The target is an anti-sigma factor antagonist from Streptosporangium.

Target sequence: MSDIPNNSGFHVRADTRGRCTTLHAAGALDYGSSPLLKEQTDAVLEAMDHPRLVIDLTEVTFCDSTGYGVLMYALTHVRRLAGTLILVGTSAVMRQRLNRLGVGELFDTRSTVEEAINAFPAPG

Starting nanobody, numbered sequentially along the chain: EVQLVESGGGLVQPGGSLRLSCAASGFNLGSSVMSWVRQAPGKGLEWVADIVGIGNFKYYVDSVKGRFTISRDNAKKSLYLQMNSLRAEDTAVYYCARFDLRSKSPNAYDHRGQGTLVTVSS

The two are predicted to dock like this:
């Protein structure tokens, strides 16, 4: 996966380690930029059954309703494939908004990408 | 008891339109993730569209974007799929399904109806 800086100031970098892919998002996650994150998520979902996906939000500076929508999309579709989604670097504002949406407890969140990678279930 | 009943399928020419309906009972439709999925003859199940109750977000598989629209009417407890510009490859049994985000089980559609057949043929 490559960086796709198609929206000024927002980009996503993909990093795959074994069966786990991390999407490092940076910038404002909004109406104009959320398609980039969705596209990168779709690529992970197409690559394998039971995807192991980390979305690193540490460098996300802003997230509006469409940004939260794409996170819900990712969760729904990773779970549809019996995979696991872990979020890294959620801000207090993001956590509050996810809780207000009634879905905060559905997301597994970790402080670092390394913690997230180590949190996936061992291969059977 | 959760029940989902699809209707509105039929035979249609390429380029035509159909509207599928799903009557839902036994749960709160407006707070659920609802999906349309389809199965073409001899193929596996393919996700087509979602509507997420919180935020009312709608998502589609790329092959139907711009042609299909998912919607719901919470007062009538109904989910809909408006299908325009139909193609032969849209031929399938269409199911409405509820997706349980709290489930850890594979393929976490916890309920699916009996399906309605859409045939797109000259």
């Amino acid at each position: 996966m490559s960086d796709i800086p198609n929206n000024s100031g927002f980009h996503v970098r993909a990093d795959t380690r074994g069966r786990c892919t991390t999407l490092h998002a940076a910038g404002a996650l909004d109406y104009g930029s959320s398609p980039l994150l969705k596209e990168q998520t779709d690529a992970v979902l197409e690559a394998m059954d039971h995807p192991r996906l980390v979305i690193d939000l540490t460098e996300v500076t802003f997230c509006d309703s469409t940004g939260y929508g794409v996170l819900m999309y990712a969760l729904t579709h990773v779970r549809r494939l019996a995979g696991t989604l872990i979020l890294v670097g959620t801000s207090a504002v993001m956590r509050q908004r996810l809780n207000r949406l009634g879905v905060g407890e559905l997301f597994d969140t970790r402080s670092t990408v390394e913690e997230a990678i180590n949190a996936f279930p061992a291969p059977g | 008891e959760v029940q989902l009943v699809e209707s509105g399928g039929g035979l249609v020419q390429p380029g035509g339109s159909l509207r599928l309906s799903c009557a839902a009972s036994g749960f709160n439709l407006g707070s659920s993730v609802m999906s349309w999925v389809r199965q073409a003859p001899g193929k596996g199940l393919e996700w087509v569209a979602d509507i997420v109750g919180i935020g009312n977000f709608k998502y589609y598989v790329d092959s139907v974007k711009g042609r299909f629209t998912i919607s719901r009417d919470n007062a009538k407890k109904s989910l809909y799929l408006q299908m325009n510009s139909l193609r032969a490859e849209d031929t399938a049994v269409y199911y409405c399904a509820r997706f349980d985000l709290r489930s850890k089980s594979p393929n976490a559609y916890d309920h699916r109806g009996q399906g309605t057949l859409v045939t797109v043929s000259s």

Every structure and every change in binding described here is computed, not measured.

The first trial makes Y59V, R102Y and K104D in the binder. In CDR2, Y59 lies against target K38 and Y73 and hydrogen-bonds to the backbone of G69 and V70. In CDR3, R102 pairs with target E105 and touches L106, while K104 grazes target R79. Predicted binding is weaker, so the starting design remains the incumbent, the best so far and the base for further mutations. The variant cannot be placed reliably, but valine could not make the tyrosine's side-chain hydrogen bonds.

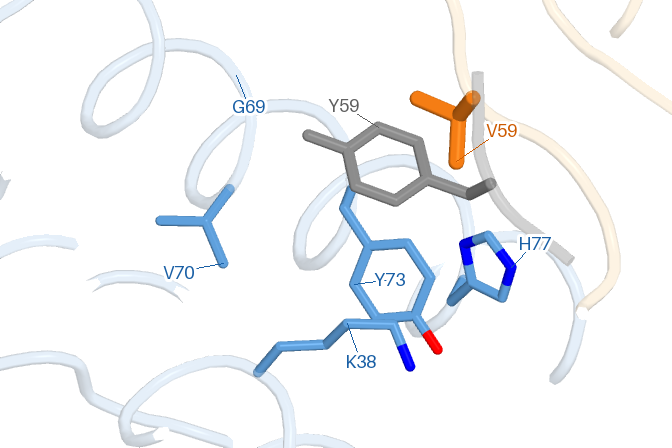
Y59V, with the old side chain gray, the new one orange, and target K38, G69, V70, Y73 and H77 blue. Dashes in these pictures mark polar contacts in a single prediction; the text follows the consensus of the predictions, so the two can differ.

Trial 2 makes R102Q, K104Y and S105D in CDR3, where R102 forms the salt bridge to target E105 and the other two brush target R79. Computed binding goes up sharply, and this becomes the incumbent. Q102 keeps target L106, Y104 rests on target R79, and D105 has no lasting contact. Binder D50, V52 and I54 gain contacts with target T76, Y73 and G69, while some to H77 and K38 go. Replacing a positive charge beside arginine with a ring plausibly helps, though no mutation is isolated.

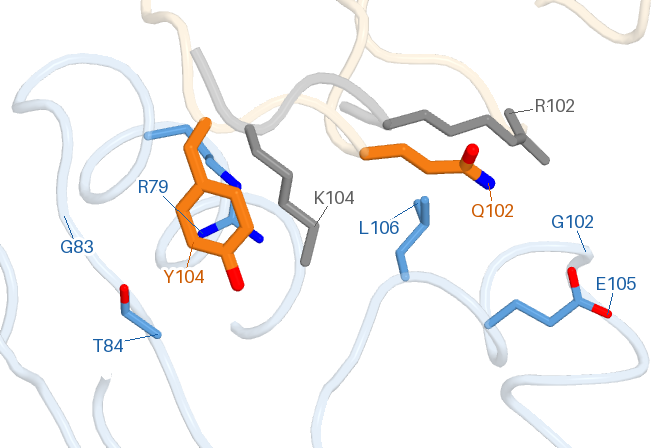
R102Q and K104Y near target R79, E105 and L106.

Trial 3 makes F99H and Y104W in CDR3. F99 lies across target T76, R79 and R80, and Y104 against R79. The variant comes out far behind in the prediction. W104 still meets target R79, but H99 trades the packing for a hydrogen bond to target R80, which loses its bond to binder S35. The lost packing may outweigh the new bond.

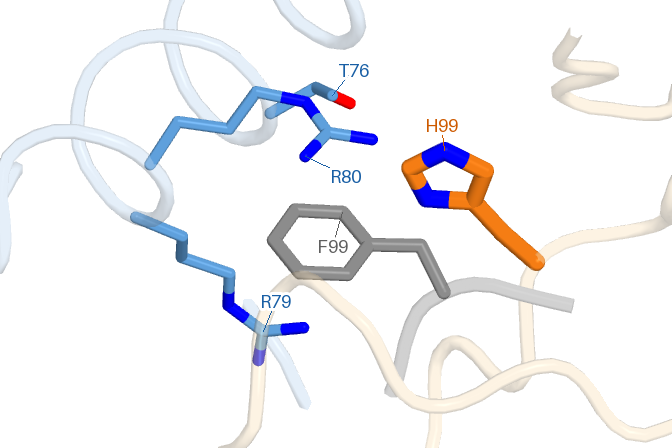
F99H beside target T76, R79 and R80.

Trial 4 combines V33Y, Y59F and Q102L. V33 in CDR1 skims target M72 and T76, and Q102 touches target L106. Y59 now contacts target Y73, H77 and R80, hydrogen-bonding to H77. Predicted binding is much weaker, with no dependable pose. The missing hydroxyl at 59 or crowding at 33 could be responsible.

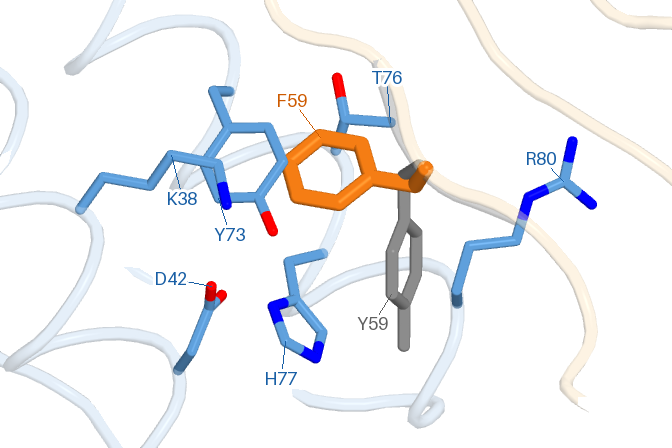
Y59F, overlaid on the earlier pose, near target Y73, H77 and R80.

Trial 5 makes D50Q, I54M and L101Y. In CDR2, D50 touches target T76 and forms a salt bridge with R80, while I54 sits among target Y68, G69, L101 and V103. The binder's own L101, in CDR3, contacts target L75, R79 and L106. Computed binding goes down steeply, and the placement is uncertain. Glutamine gives up the charge pairing, and tyrosine may not fit the leucine's site.

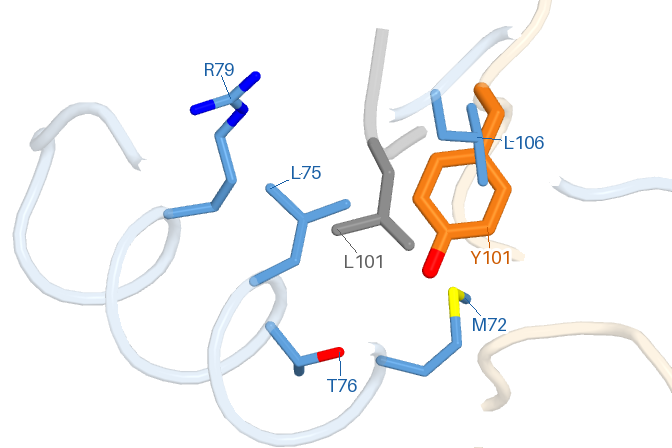
Binder L101Y, overlaid on the earlier pose, near target L75, R79 and L106.

Trial 6 pairs Q102R with N107F in CDR3. Q102 rests on target L106, and N107 just reaches target R80. The pair comes out behind in the prediction. R102 only grazes target L106, and F107 hardly meets target R80, so the ring may be left exposed for little return.

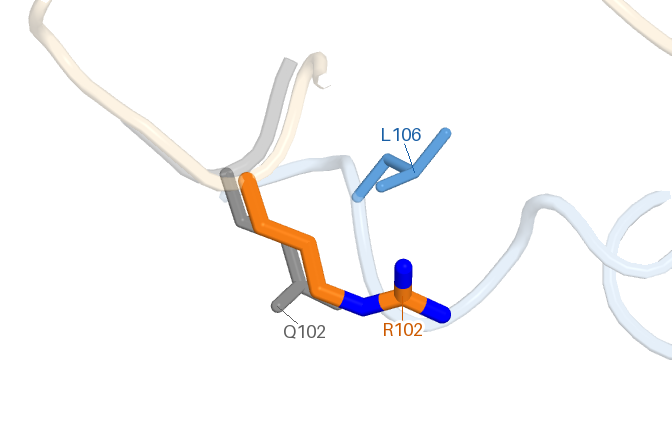
Q102R beside target L106.

Trial 7 makes F57V and L101I. F57 in CDR2 covers target K38, T66, G69, V70 and Y73, and binder L101 lies against target L75, R79 and L106. Predicted binding is far weaker, and no reliable complex emerges. Valine probably cannot span the ring's patch, and isoleucine's branching may fit poorly.

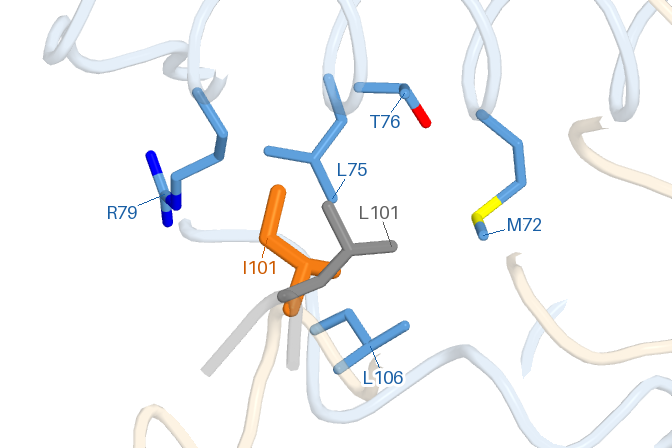
Binder L101I, overlaid on the earlier pose, near target L75, R79 and L106.

Trial 8 brings V33L, V52Q and I54Q. V33 skims target M72 and T76, V52 contacts target M72 and Y73, and I54 occupies the patch around target Y68 and V103. Computed binding goes down heavily, without a trustworthy pose. Polar amides seem ill suited to this largely nonpolar surface.

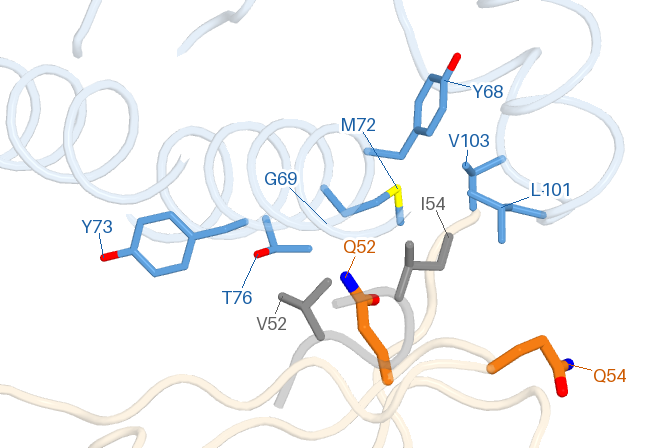
V52Q and I54Q near target Y68, M72, Y73 and V103.

Trial 9 makes L29I and Q102R. L29 in CDR1 has no consistent target contact, and Q102 touches target L106. Predicted binding is stronger, and both mutations pass into the incumbent. I29 stays off the target, and R102 only brushes target L106, so the contacts do not explain the gain. Since Q102R also appears in trial 6, its partner mutation seems to matter, perhaps here by adjusting CDR1.

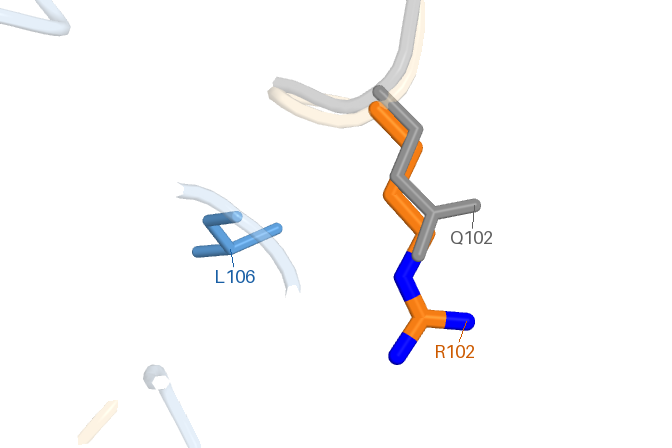
Q102R next to target L106.

Trial 10 makes S31N, V52I and I54P. S31 in CDR1 grazes target L101 and V103, which I54 contacts along with target Y68 and G69. V52 meets target M72 and Y73. The variant comes out behind in the prediction. N31 hydrogen-bonds to the backbone of target L101 and I52 adds target T76, but P54 loses target Y68 and V103 while picking up S65. That lost packing may outweigh the additions.

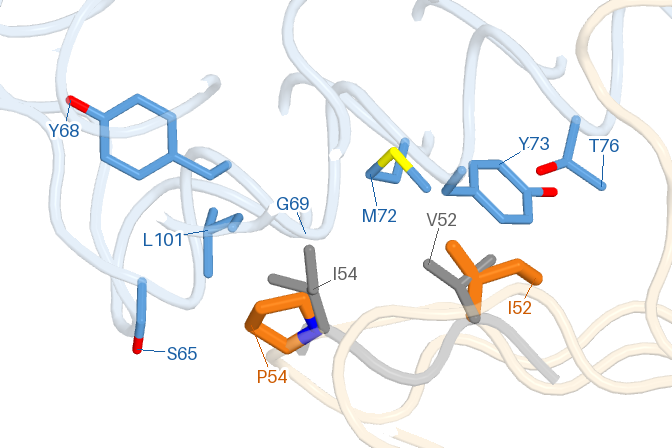
I54P and V52I near target S65, Y68, M72, Y73 and T76.

Trial 11 pairs S35W with V52A. S35 in CDR1 hydrogen-bonds to target R80, and V52 leans on target M72 and Y73. Predicted binding is much weaker, and the pose is unresolved. Tryptophan may crowd the arginine, while alanine would offer less packing.

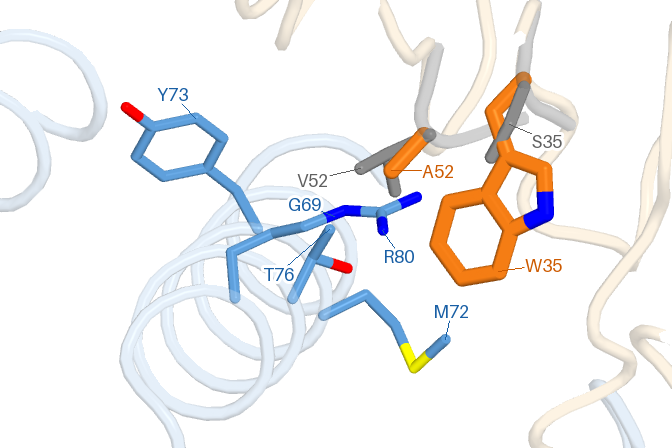
V52A and S35W, overlaid on the earlier pose, near target M72, Y73 and R80.

Trial 12 makes V33P, G55Q and F57N. V33 lightly touches target M72 and T76, G55 in CDR2 skims target G69, and F57 covers the patch around target V70. Computed binding goes down sharply. The binder adopts a different pose in which none of the new residues holds a contact, possibly through losing the ring or distorting the loops.

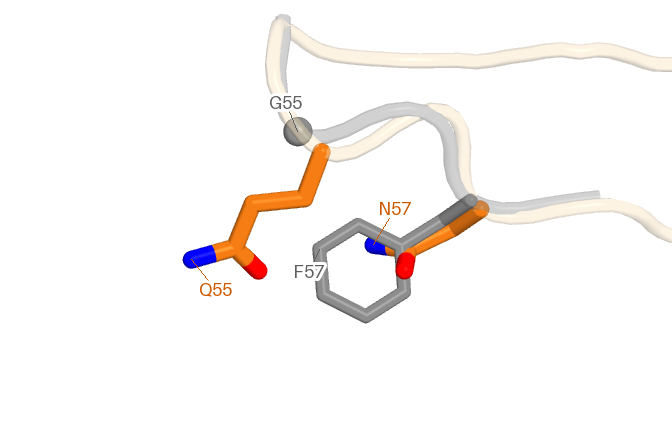
F57N and G55Q, with the old binder overlaid on the new pose and no target residue near enough to draw.

Trial 13 combines S35D, F57T and L101D. S35 bonds to target R80, F57 spans target T66 to Y73, and binder L101 meets target L75, R79 and L106. This comes out far behind in the prediction, with no credible placement. Any attraction between D35 and target R80 probably cannot repay the loss of two hydrophobic side chains.

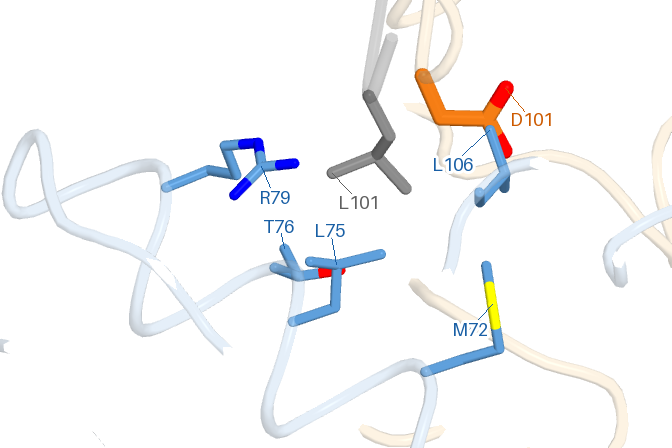
Binder L101D, overlaid on the earlier pose, near target L75, R79 and L106.

Trial 14 makes F57N and L101W, replacing the ring over target V70 and the leucine against target L75 and L106. Predicted binding is far weaker, and the geometry is uncertain. Asparagine may be too small and polar, or tryptophan too bulky.

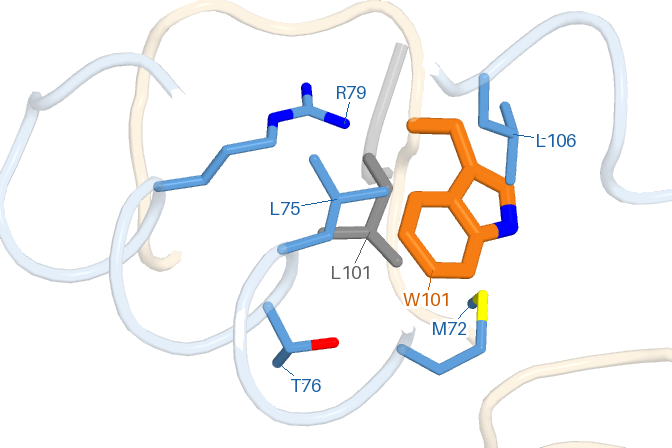
Binder L101W near target M72, L75, R79 and L106.

Trial 15 makes Y104K, D105K and N107D. Y104 rests on target R79, D105 has no stable partner, and N107 grazes target R80. Computed binding goes down a long way. K104 puts like charge near target R79, and K105 and D107 hold no contact. The pose shifts, undoing the CDR2 gains of trial 2, which supports the idea that positive charge here is unfavorable.

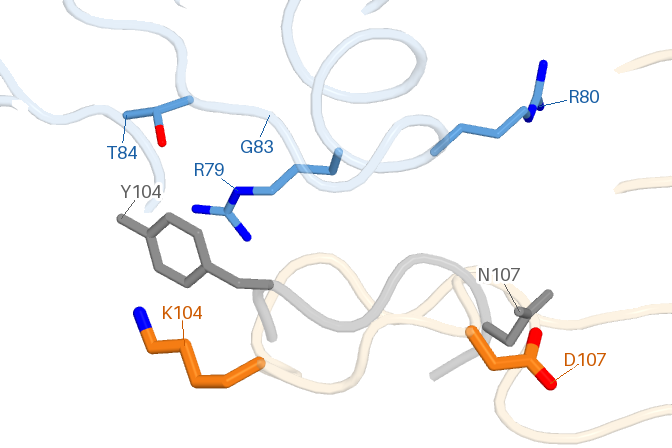
Y104K and N107D near target R79, R80, G83 and T84.

Trial 16 brings N28S, F99D and Y104P. N28 in CDR1 is off the interface, F99 covers target T76, R79 and R80, and Y104 flanks R79. The variant comes out well behind in the prediction. D99 forms a salt bridge with target R80 and binder N107 gains a hydrogen bond to it, but binder Y59 and Y109 stop packing there, and P104 scarcely reaches target R79. Charge pairing apparently cannot replace the aromatic packing.

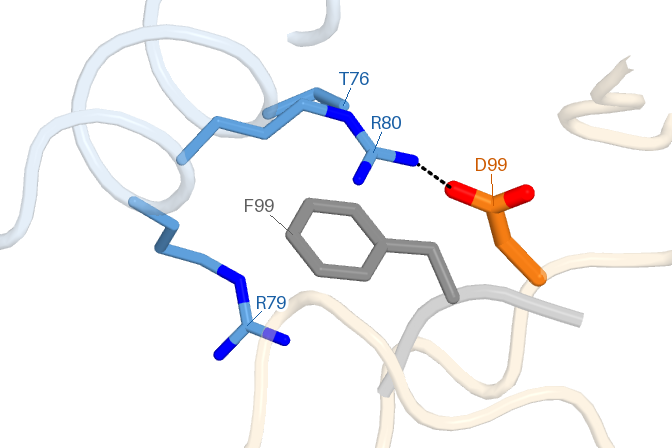
F99D beside target T76, R79 and R80.

Trial 17 pairs G55N with F99R. G55 skims target G69, and F99 lies on target T76, R79 and R80. Predicted binding is much weaker, with no settled pose. R99 would probably be repelled by both target arginines, though losing glycine's flexibility may also count.

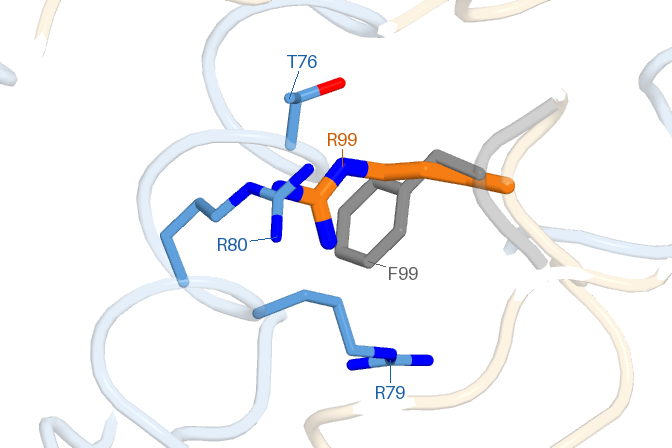
F99R, overlaid on the earlier pose, near target T76, R79 and R80.

Trial 18 makes V33F, I54T and P106Y. V33 brushes target M72 and T76, and I54 sits by target Y68 and V103. P106 in CDR3 touches target R80 and A82, its backbone bonding to R80. Computed binding goes down steeply, and the binder cannot be placed with confidence. Added bulk, a more polar residue at 54 or a reshaped CDR3 could each contribute.

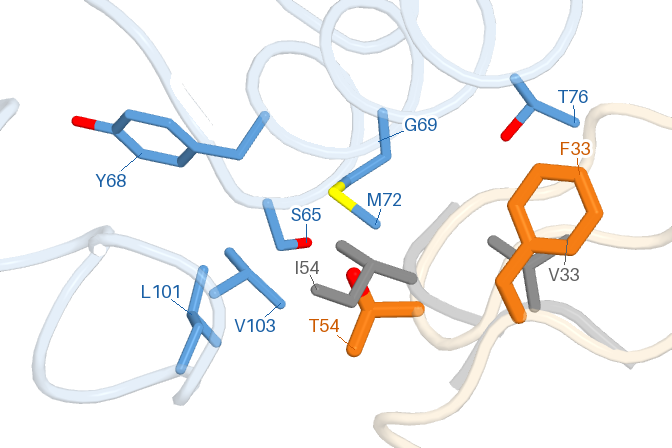
I54T and V33F, overlaid on the earlier pose, near target Y68, M72, T76 and V103.

The best design overall comes from trial 9. It differs from the start by L29I, K104Y and S105D, with R102 restored, and its predicted binding is far stronger, with a confidently modelled interface.

Final sequence: EVQLVESGGGLVQPGGSLRLSCAASGFNIGSSVMSWVRQAPGKGLEWVADIVGIGNFKYYVDSVKGRFTISRDNAKKSLYLQMNSLRAEDTAVYYCARFDLRSYDPNAYDHRGQGTLVTVSS

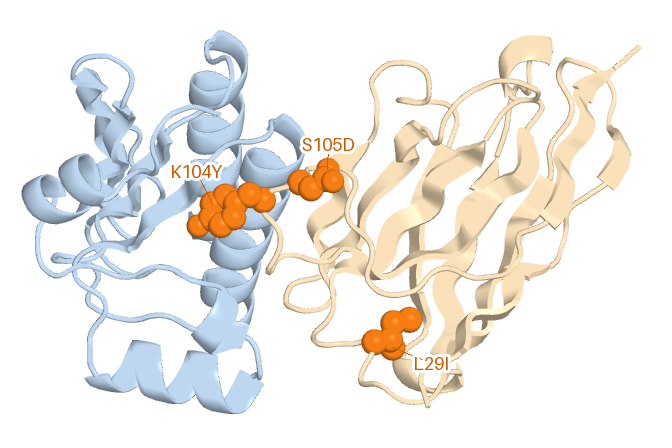
The final complex, with the target pale blue, the binder pale orange and side chains changed from the start as orange spheres.

The predictions favor a binder that covers the target's helical face with fitted hydrophobic side chains: V52 on target M72 and Y73, I54 on target Y68 and V103, F57 over target G69 and V70, and binder L101 against target L75 and L106. They also favor aromatic rings around target R79 and R80, supplied by binder Y59, F99, Y104 and Y109. Polar groups complete the site: binder S35, D50 and the P106 backbone engage target R80, the CDR3 backbone bonds to target R79, and Y59 bonds to target H77. The starting salt bridge to target E105 appears dispensable.

The predictions disfavor positive charge near the two target arginines, trading rings for polar contacts, and shrinking, enlarging or adding polarity to the hydrophobic side chains. Because every trial changes several residues at once, these preferences for individual positions remain inferences.